Client: The target is a PEP-CTERM sorting domain-containing protein from Nitrospiraceae.

Target sequence: MKHLKMLLAVGLLLFSASQSWAIPLTVGGSPQLFQFTGGTGWIDIPSDGYQFTTTSSVKIDLTDRLLIGDRYQLYVNNTYMMTTSPITYALDGLQTGATTFNEAWSNPYLSKGSLYLGPGTYDLDIKVVRVARGVTYGSGYIRATNNVPEPATILMLGAGILGLGLLQYRKWFRTNS

Starting minibinder: MTLQEKINDYSERIAEAVKEEGSVVITIMLDGIPVSIDVKYDPNVDIEALVRKRYEEAVAAAQ

Co-folded model of the target and the binder:
Amino acid sequence: MKHLKMLLAVGLLLFSASQSWAIPLTVGGSPQLFQFTGGTGWIDIPSDGYQFTTTSSVKIDLTDRLLIGDRYQLYVNNTYMMTTSPITYALDGLQTGATTFNEAWSNPYLSKGSLYLGPGTYDLDIKVVRVARGVTYGSGYIRATNNVPEPATILMLGAGILGLGLLQYRKWFRTNS
Amino acid sequence: MTLQEKINDYSERIAEAVKEEGSVVITIMLDGIPVSIDVKYDPNVDIEALVRKRYEEAVAAAQ
């Protein structure tokens, strides 16, 4: 009986620890609200950040929301990648009406940034590096979208393939003499 | 903080930002009402009066 109760207690503790996972971030999905309550440092909702796997190029968008003054850093696979845009200090702590992702993204005074990632599996972690004046808490949005190549990019690739073909063609004629 | 105090505080911040940056286009939250402010630098413009007018217009539109 004592050994069984101890094994169950240890099993529950190990099972509880193994359930601490990063939140899946769906490529093409809805923007995800994150929150912090302890000032600068890693966000605490979700405390383990985000995770996703992609076979295509992805754009990661990160923005502050509501209160002007927060700035974030995005870490990918434990590597620093970017800091969100500088703020307008005169407006620090001012509450905007920007509660949704689209409202926050279109507001030039809310700190934001984007990062492009190729195919792979990624752990995303968000670090608060500045907090709006007068508070120790805040929130923001993160989303992942498919980064479909622009038509100009496709044209440049096509032009490159044609250019390589033309160089090969001219080489053939030059040696044919 | 009262509504009048918040209008005064936000107007001071907007006036400073307009002076530094030349213009401000922002939606602010006053008494639970989103208020759109679009102002270019002009030393003769009373920013507080502008913000108050925009607030009153936003209240009227919500009714």

Consultant: Every structure and binding outcome here is predicted, and none is measured.

Client: What happens when the binder gets E16→K, E20→K and M29→A?

Consultant: The variant underperforms the starting design in silico. In the binder's first helix, E16 rests against target A90 and E20 grazes it. On the first strand, M29 makes a backbone hydrogen bond with target Q95 and lies against Q95 and G97. Alanine removes most of that side chain, and the lysines reverse two charges. No reliable binding mode emerges, so the cause stays open.

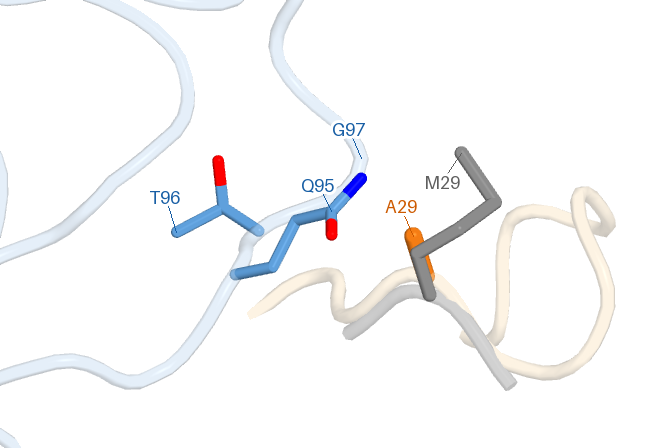
M29→A near target Q95, T96 and G97, with the old side chain gray, the new one orange and the target's residues blue. These views use one predicted model apiece and draw its polar contacts as dashes; the discussion ignores those that don't recur across predictions.

Client: What about E16→S, E21→Q and M29→P?

Consultant: These are predicted to impair binding, and the binder cannot be placed with confidence. Proline lacks a backbone NH and suits strands poorly, so it may disrupt the pairing with target Q95. But the helix mutations also alter E16's contact with target A90 and E21's hydrogen bond to target T88.

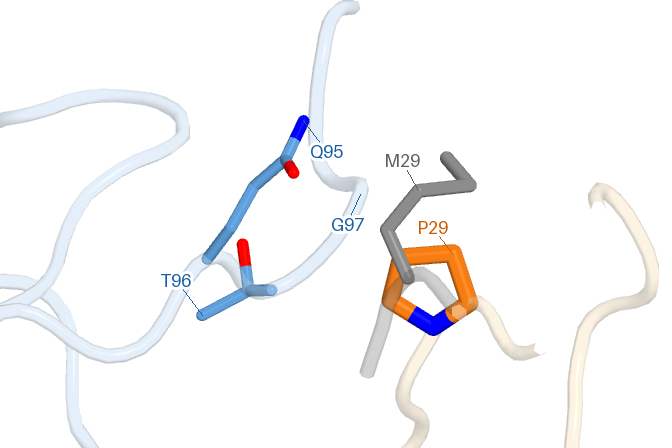
M29→P beside target Q95, T96 and G97.

Client: And A17→S with T27→I?

Consultant: This pair underperforms in silico, so the starting design remains the incumbent. A17 in the first helix sits against target L91, while T27 on the first strand bonds backbone to backbone with target G97. A serine hydroxyl may suit the greasy leucine less well than alanine does, but there is no trustworthy complex to check.

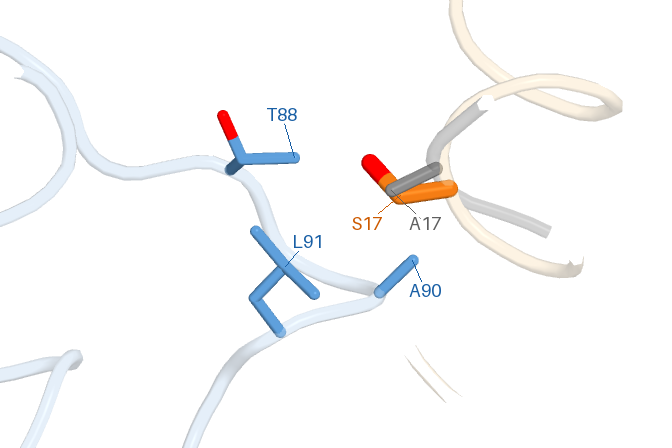
A17→S near target T88, A90 and L91.

Client: How do E21→L, V25→L and V45→K fare?

Consultant: They are predicted to improve binding greatly, and all three carry forward in a new incumbent. L21 trades glutamate's hydrogen bond to target T88 for packing against T88 and Y109. Strand residue 25 keeps its backbone bond to Y109, and loop residue 45 has no lasting target contact before or after. A nonpolar side chain beside the tyrosine ring is a plausible source of the gain, though it isn't isolated. The gain comes despite losing the hydrogen bonds from binder Y10 to target Q95 and from binder T27 to target G97.

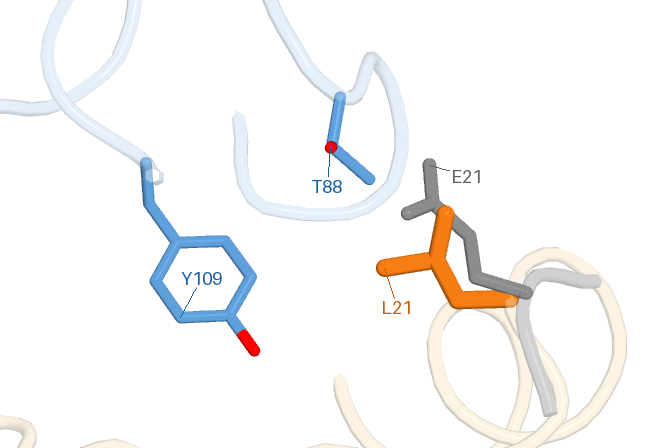
E21→L beside target T88 and Y109.

Client: What do R13→M, E20→T and M29→H do to that incumbent?

Consultant: The variant underperforms badly in silico and has no dependable docking position. R13, in the first helix, hydrogen-bonds to the backbone of target D92 and leans on L94. Methionine could keep the nonpolar contact but cannot donate that bond. Histidine also changes the side chain lying over target Q95 and G97, whereas E20 only brushes target T88. I suspect positions 13 and 29 most.

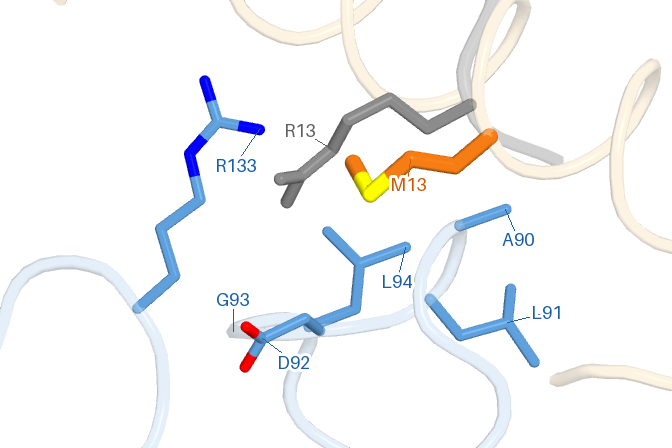
R13→M, with the variant laid onto the earlier design's pose, near target A90, L91, D92, L94 and R133.

Client: Suppose the first strand takes I26→L and I28→L.

Consultant: That is predicted to impair binding. Residue 26 still meets target Y109, residue 28 keeps target L94 and adds T96, and binder I14 now reaches L94 too. The contacts therefore don't explain the loss. Isoleucine's branching near the backbone generally favors strands, which may matter more than the extra touches.

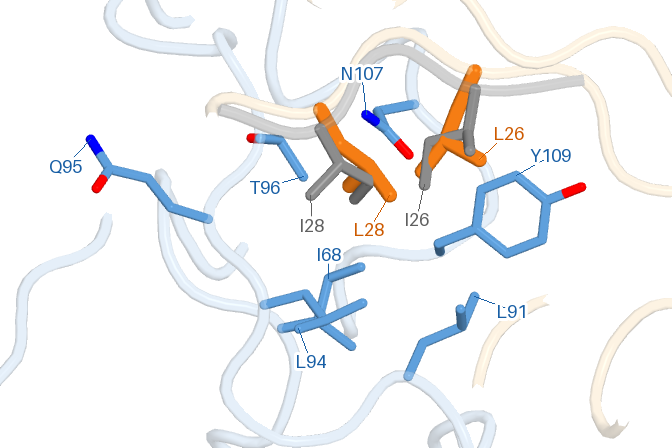
I26→L and I28→L among target residues including I68, L94, T96 and Y109.

Client: What comes of E16→D and A17→S?

Consultant: In silico they underperform by a wide margin. The original residues cover target A90 and L91, and the variant finds no convincing placement. Both replacements are poorer helix formers, so they may weaken the helix just where it meets this nonpolar patch. Both variants containing S17 lose ground, though each has another mutation.

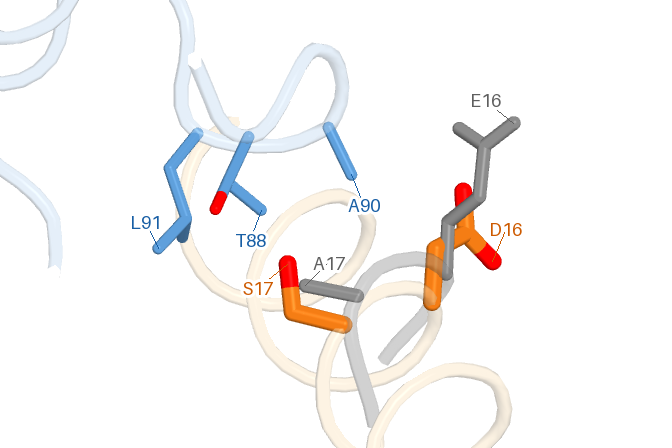
A17→S and E16→D near target T88, A90 and L91.

Client: How about Y10→I with T27→Y?

Consultant: Predicted binding is severely impaired. In the first helix, residue 10 still touches target L94. Residue 27 goes from skimming target Q95, T96 and G97 to pressing against G97. Isoleucine may cover L94 less well than a broad ring, or the new tyrosine may crowd the strand pairing, but the contacts don't settle it.

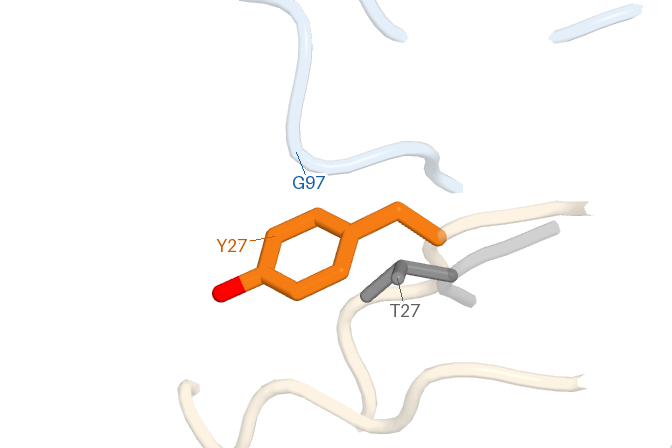
T27→Y beside target G97.

Client: And E12→R with S36→T?

Consultant: This variant outperforms the incumbent in silico and replaces it, so both mutations stay. Neither position, in the first helix and second strand respectively, holds a steady target contact before or after. Any benefit is presumably indirect, perhaps from threonine's preference for strands or from the altered surface charge.

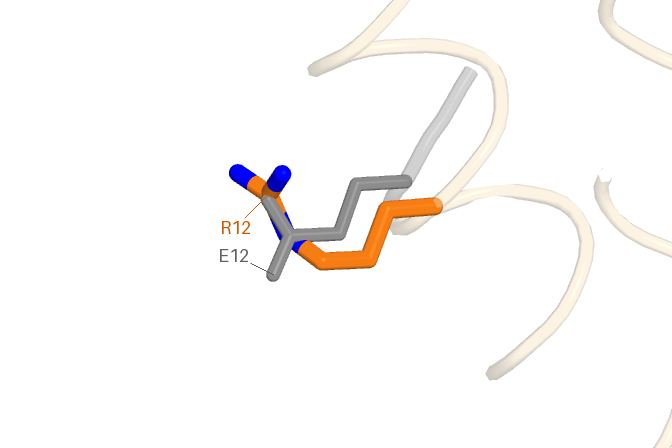
E12→R, with no target residue close enough to be drawn.

Client: What is the outcome for V18→A, V39→A and L50→A?

Consultant: Together they are predicted to impair binding. They lie in the first helix, second strand and second helix, and none consistently touches the target in either form. Binder K6 and Y10 gain hydrogen bonds to target Q95, and Y10 also settles against it, yet the design is no better for them. Trimming three nonpolar side chains may loosen the binder's own fold.

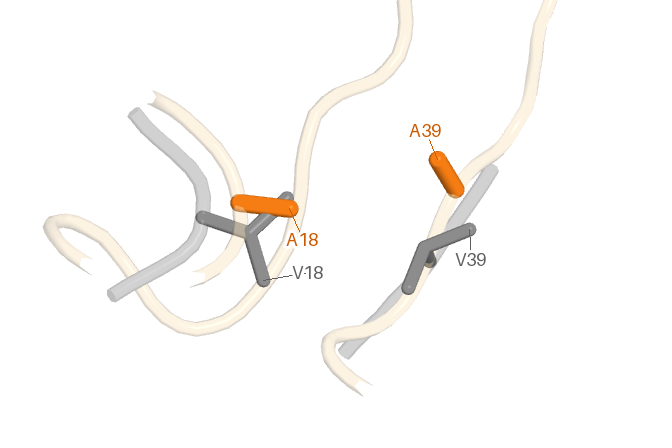
V18→A and V39→A, with no target residue near enough to be drawn.

Client: What if Y10→I is combined with I26→F and I28→L?

Consultant: The combination underperforms heavily in silico, with no credible complex. Y10 and I28 flank target L94, and I26 meets target Y109, so much of the nonpolar interface changes at once. Phenylalanine may be too bulky there, but I10 and L28 each appeared in an earlier losing variant as well.

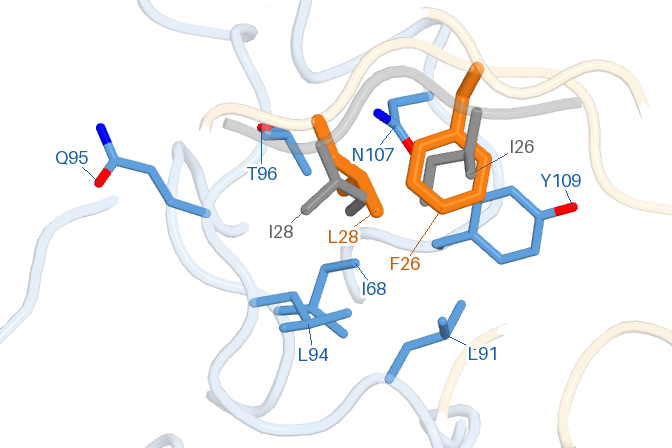
I26→F and I28→L among target residues including I68, L94 and Y109.

Client: How does the binder respond to R13→S, A17→I and L21→A?

Consultant: A large impairment of binding is predicted, and the binder's position becomes uncertain. In the incumbent, R13 hydrogen-bonds to the backbones of target A90 and D92, which serine is probably too short to reach. Isoleucine adds bulk against target L91, and alanine likely gives up L21's light contact with target T88 and Y109. Any of these could contribute.

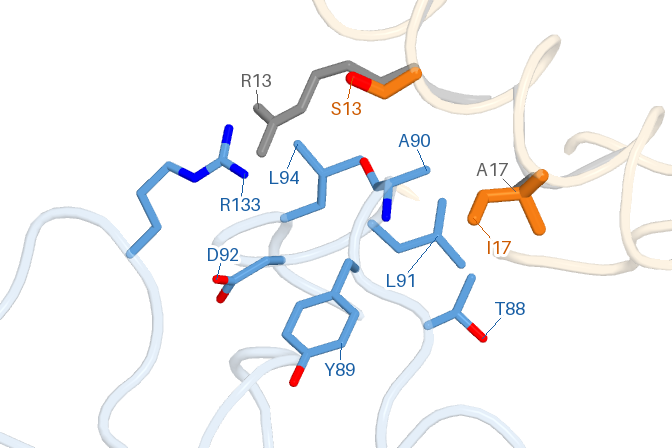
R13→S and A17→I, with the variant laid onto the earlier design's pose, near target residues including A90, L91, D92 and L94.

Client: What about Y10→R, L21→E and L25→V?

Consultant: These underperform sharply in silico. R10 still lies against target L94, and E21 contacts target T88 but not Y109. V25 loses the backbone bond to Y109 and only grazes that residue. The lost bond could matter, as could putting charged side chains near the target's leucine and tyrosine.

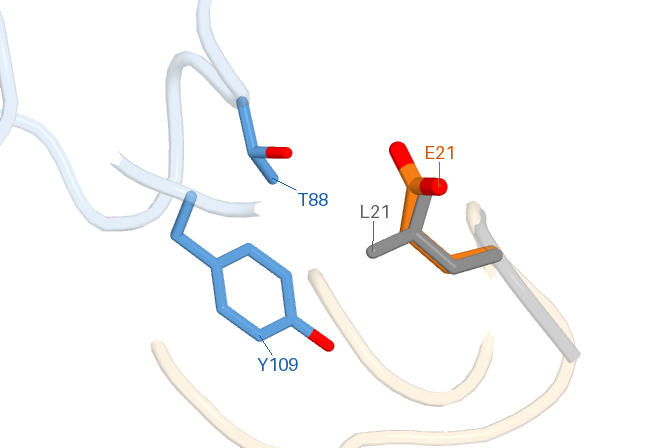
L21→E beside target T88 and Y109.

Client: And A17→V, L21→Q and L25→V?

Consultant: Predicted binding is essentially unchanged, so the incumbent stays. V17 keeps target L91 and adds T88, while Q21 brushes T88 and Y109 much as leucine does. V25 again loses the backbone bond, but binder V24 gains contact with Y109. Since V25 is tolerated here, the previous loss may owe more to R10 or E21, unless the new packing compensates.

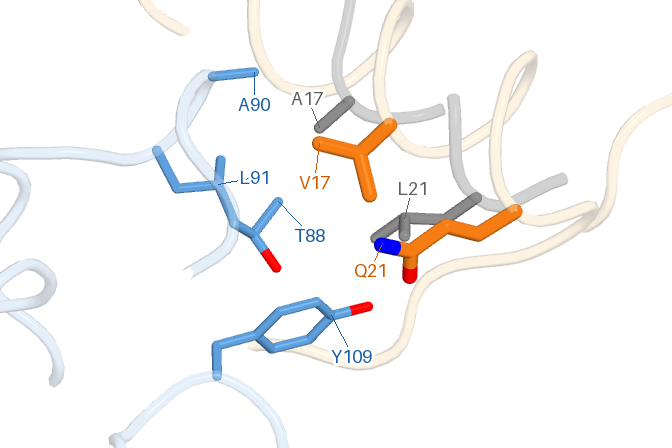
A17→V and L21→Q near target T88, A90, L91 and Y109.

Client: What do S11→A and L30→I give?

Consultant: They are predicted to impair binding substantially. Residue 11 in the first helix and residue 30 on the first strand make no persistent target contact, old or new, so the contacts offer no explanation. A disturbance within the binder's fold is only a guess.

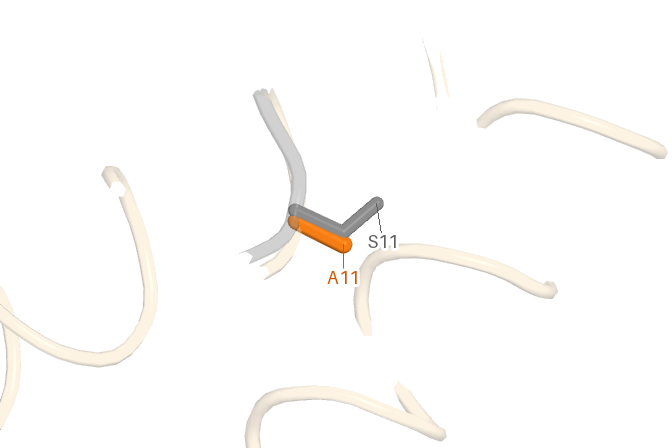
S11→A, with no target residue close enough to be drawn.

Client: How do R13→E, A17→V and L21→I compare?

Consultant: They underperform the incumbent greatly in silico and yield no reliable arrangement. R13 sits near the like charge of target R133, so glutamate might seem attractive, but it cannot donate hydrogen bonds to the backbone carbonyls of target A90 and D92. V17 was tolerated earlier, which points toward E13 or toward I21, near target T88 and Y109. Every variant replacing R13 fares far worse, though always with other mutations.

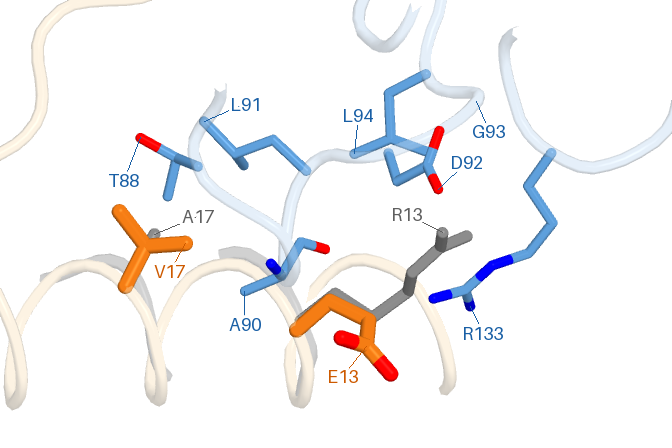
R13→E and A17→V, with the variant laid onto the earlier design's pose, near target residues including A90, L91, D92 and R133.

Client: What happens with A17→L, E20→F and L21→Y?

Consultant: Binding is predicted to be strongly impaired, and no bound structure can be trusted. A17 fits against target L91, while E20 and L21 lightly touch target T88, with L21 also skimming Y109. Three larger side chains on this end of the helix may hold it away from the target.

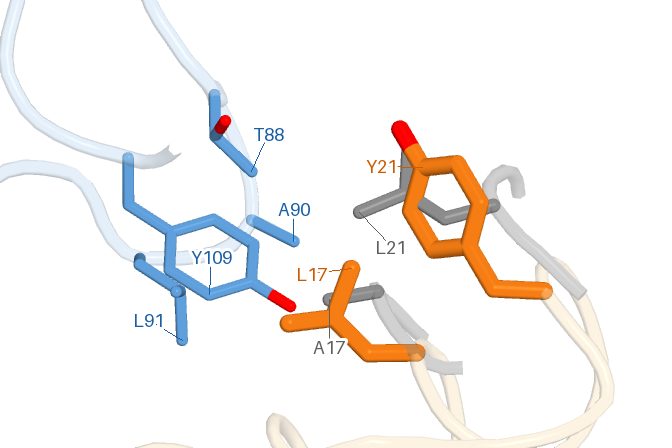
A17→L and L21→Y near target T88, A90, L91 and Y109.

Client: And L25→Y, V39→A and L50→A?

Consultant: The variant outperforms in silico and becomes the incumbent, with all three mutations retained. Y25 preserves the backbone bond to target Y109, and positions 39 and 50 still lack steady target contacts. Those two alanines also appeared in the losing variant with V18→A, so either V18 matters or Y25 offsets their cost. Tyrosine suits strands, but no new contact at these positions explains the gain.

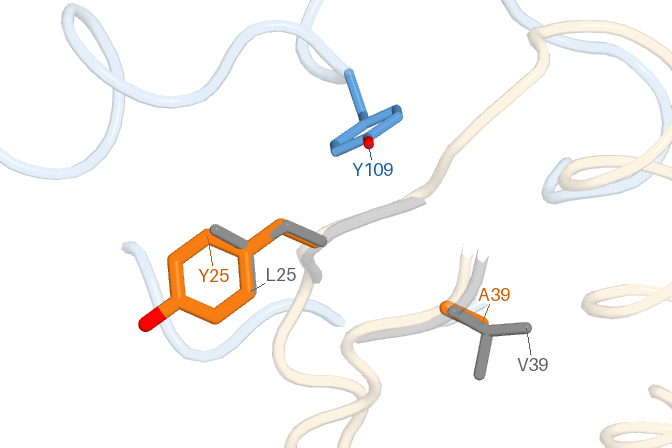
L25→Y and V39→A, with target Y109 drawn.

Client: Which design is best overall?

Consultant: That one, which far outperforms the starting design in silico and has a confidently predicted interface. Relative to the start, it carries E12→R, E21→L, V25→Y, S36→T, V39→A, V45→K and L50→A.

Its sequence: MTLQEKINDYSRRIAEAVKELGSVYITIMLDGIPVTIDAKYDPNKDIEAAVRKRYEEAVAAAQ

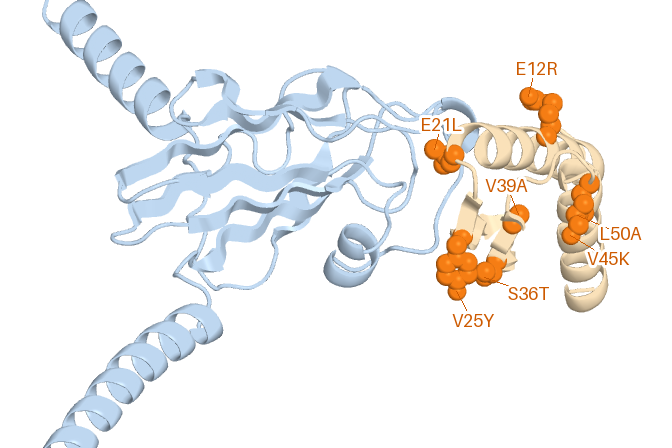
The whole final complex, with the target pale blue, the binder pale orange and side chains that differ from the start as orange spheres.

Client: So what does this target want from a binder?

Consultant: The predictions favor a helix and a strand that together cover target L91, L94 and Y109, anchored by hydrogen bonds to the target's backbone. On the binder's helix, they favor aromatic Y10 against L94, and R13 reaching the backbone of A90 and D92 despite nearby R133. Position 17 suits a small nonpolar residue against L91, alanine or possibly valine. Position 21 suits an uncharged one near Y109, leucine or possibly glutamine.

On the binder's strand, they favor tyrosine or leucine at 25, bonding through the backbone to Y109, and isoleucines at 26 and 28 against Y109 and L94. M29 pairs with target Q95 and lies over G97.

They disfavor replacing Y10, R13 or M29, putting serine at 17 or glutamate at 21, and loading 17, 20 and 21 with bulk. These preferences are inferred from combined mutations, and even conservative changes away from the interface can carry a large predicted cost.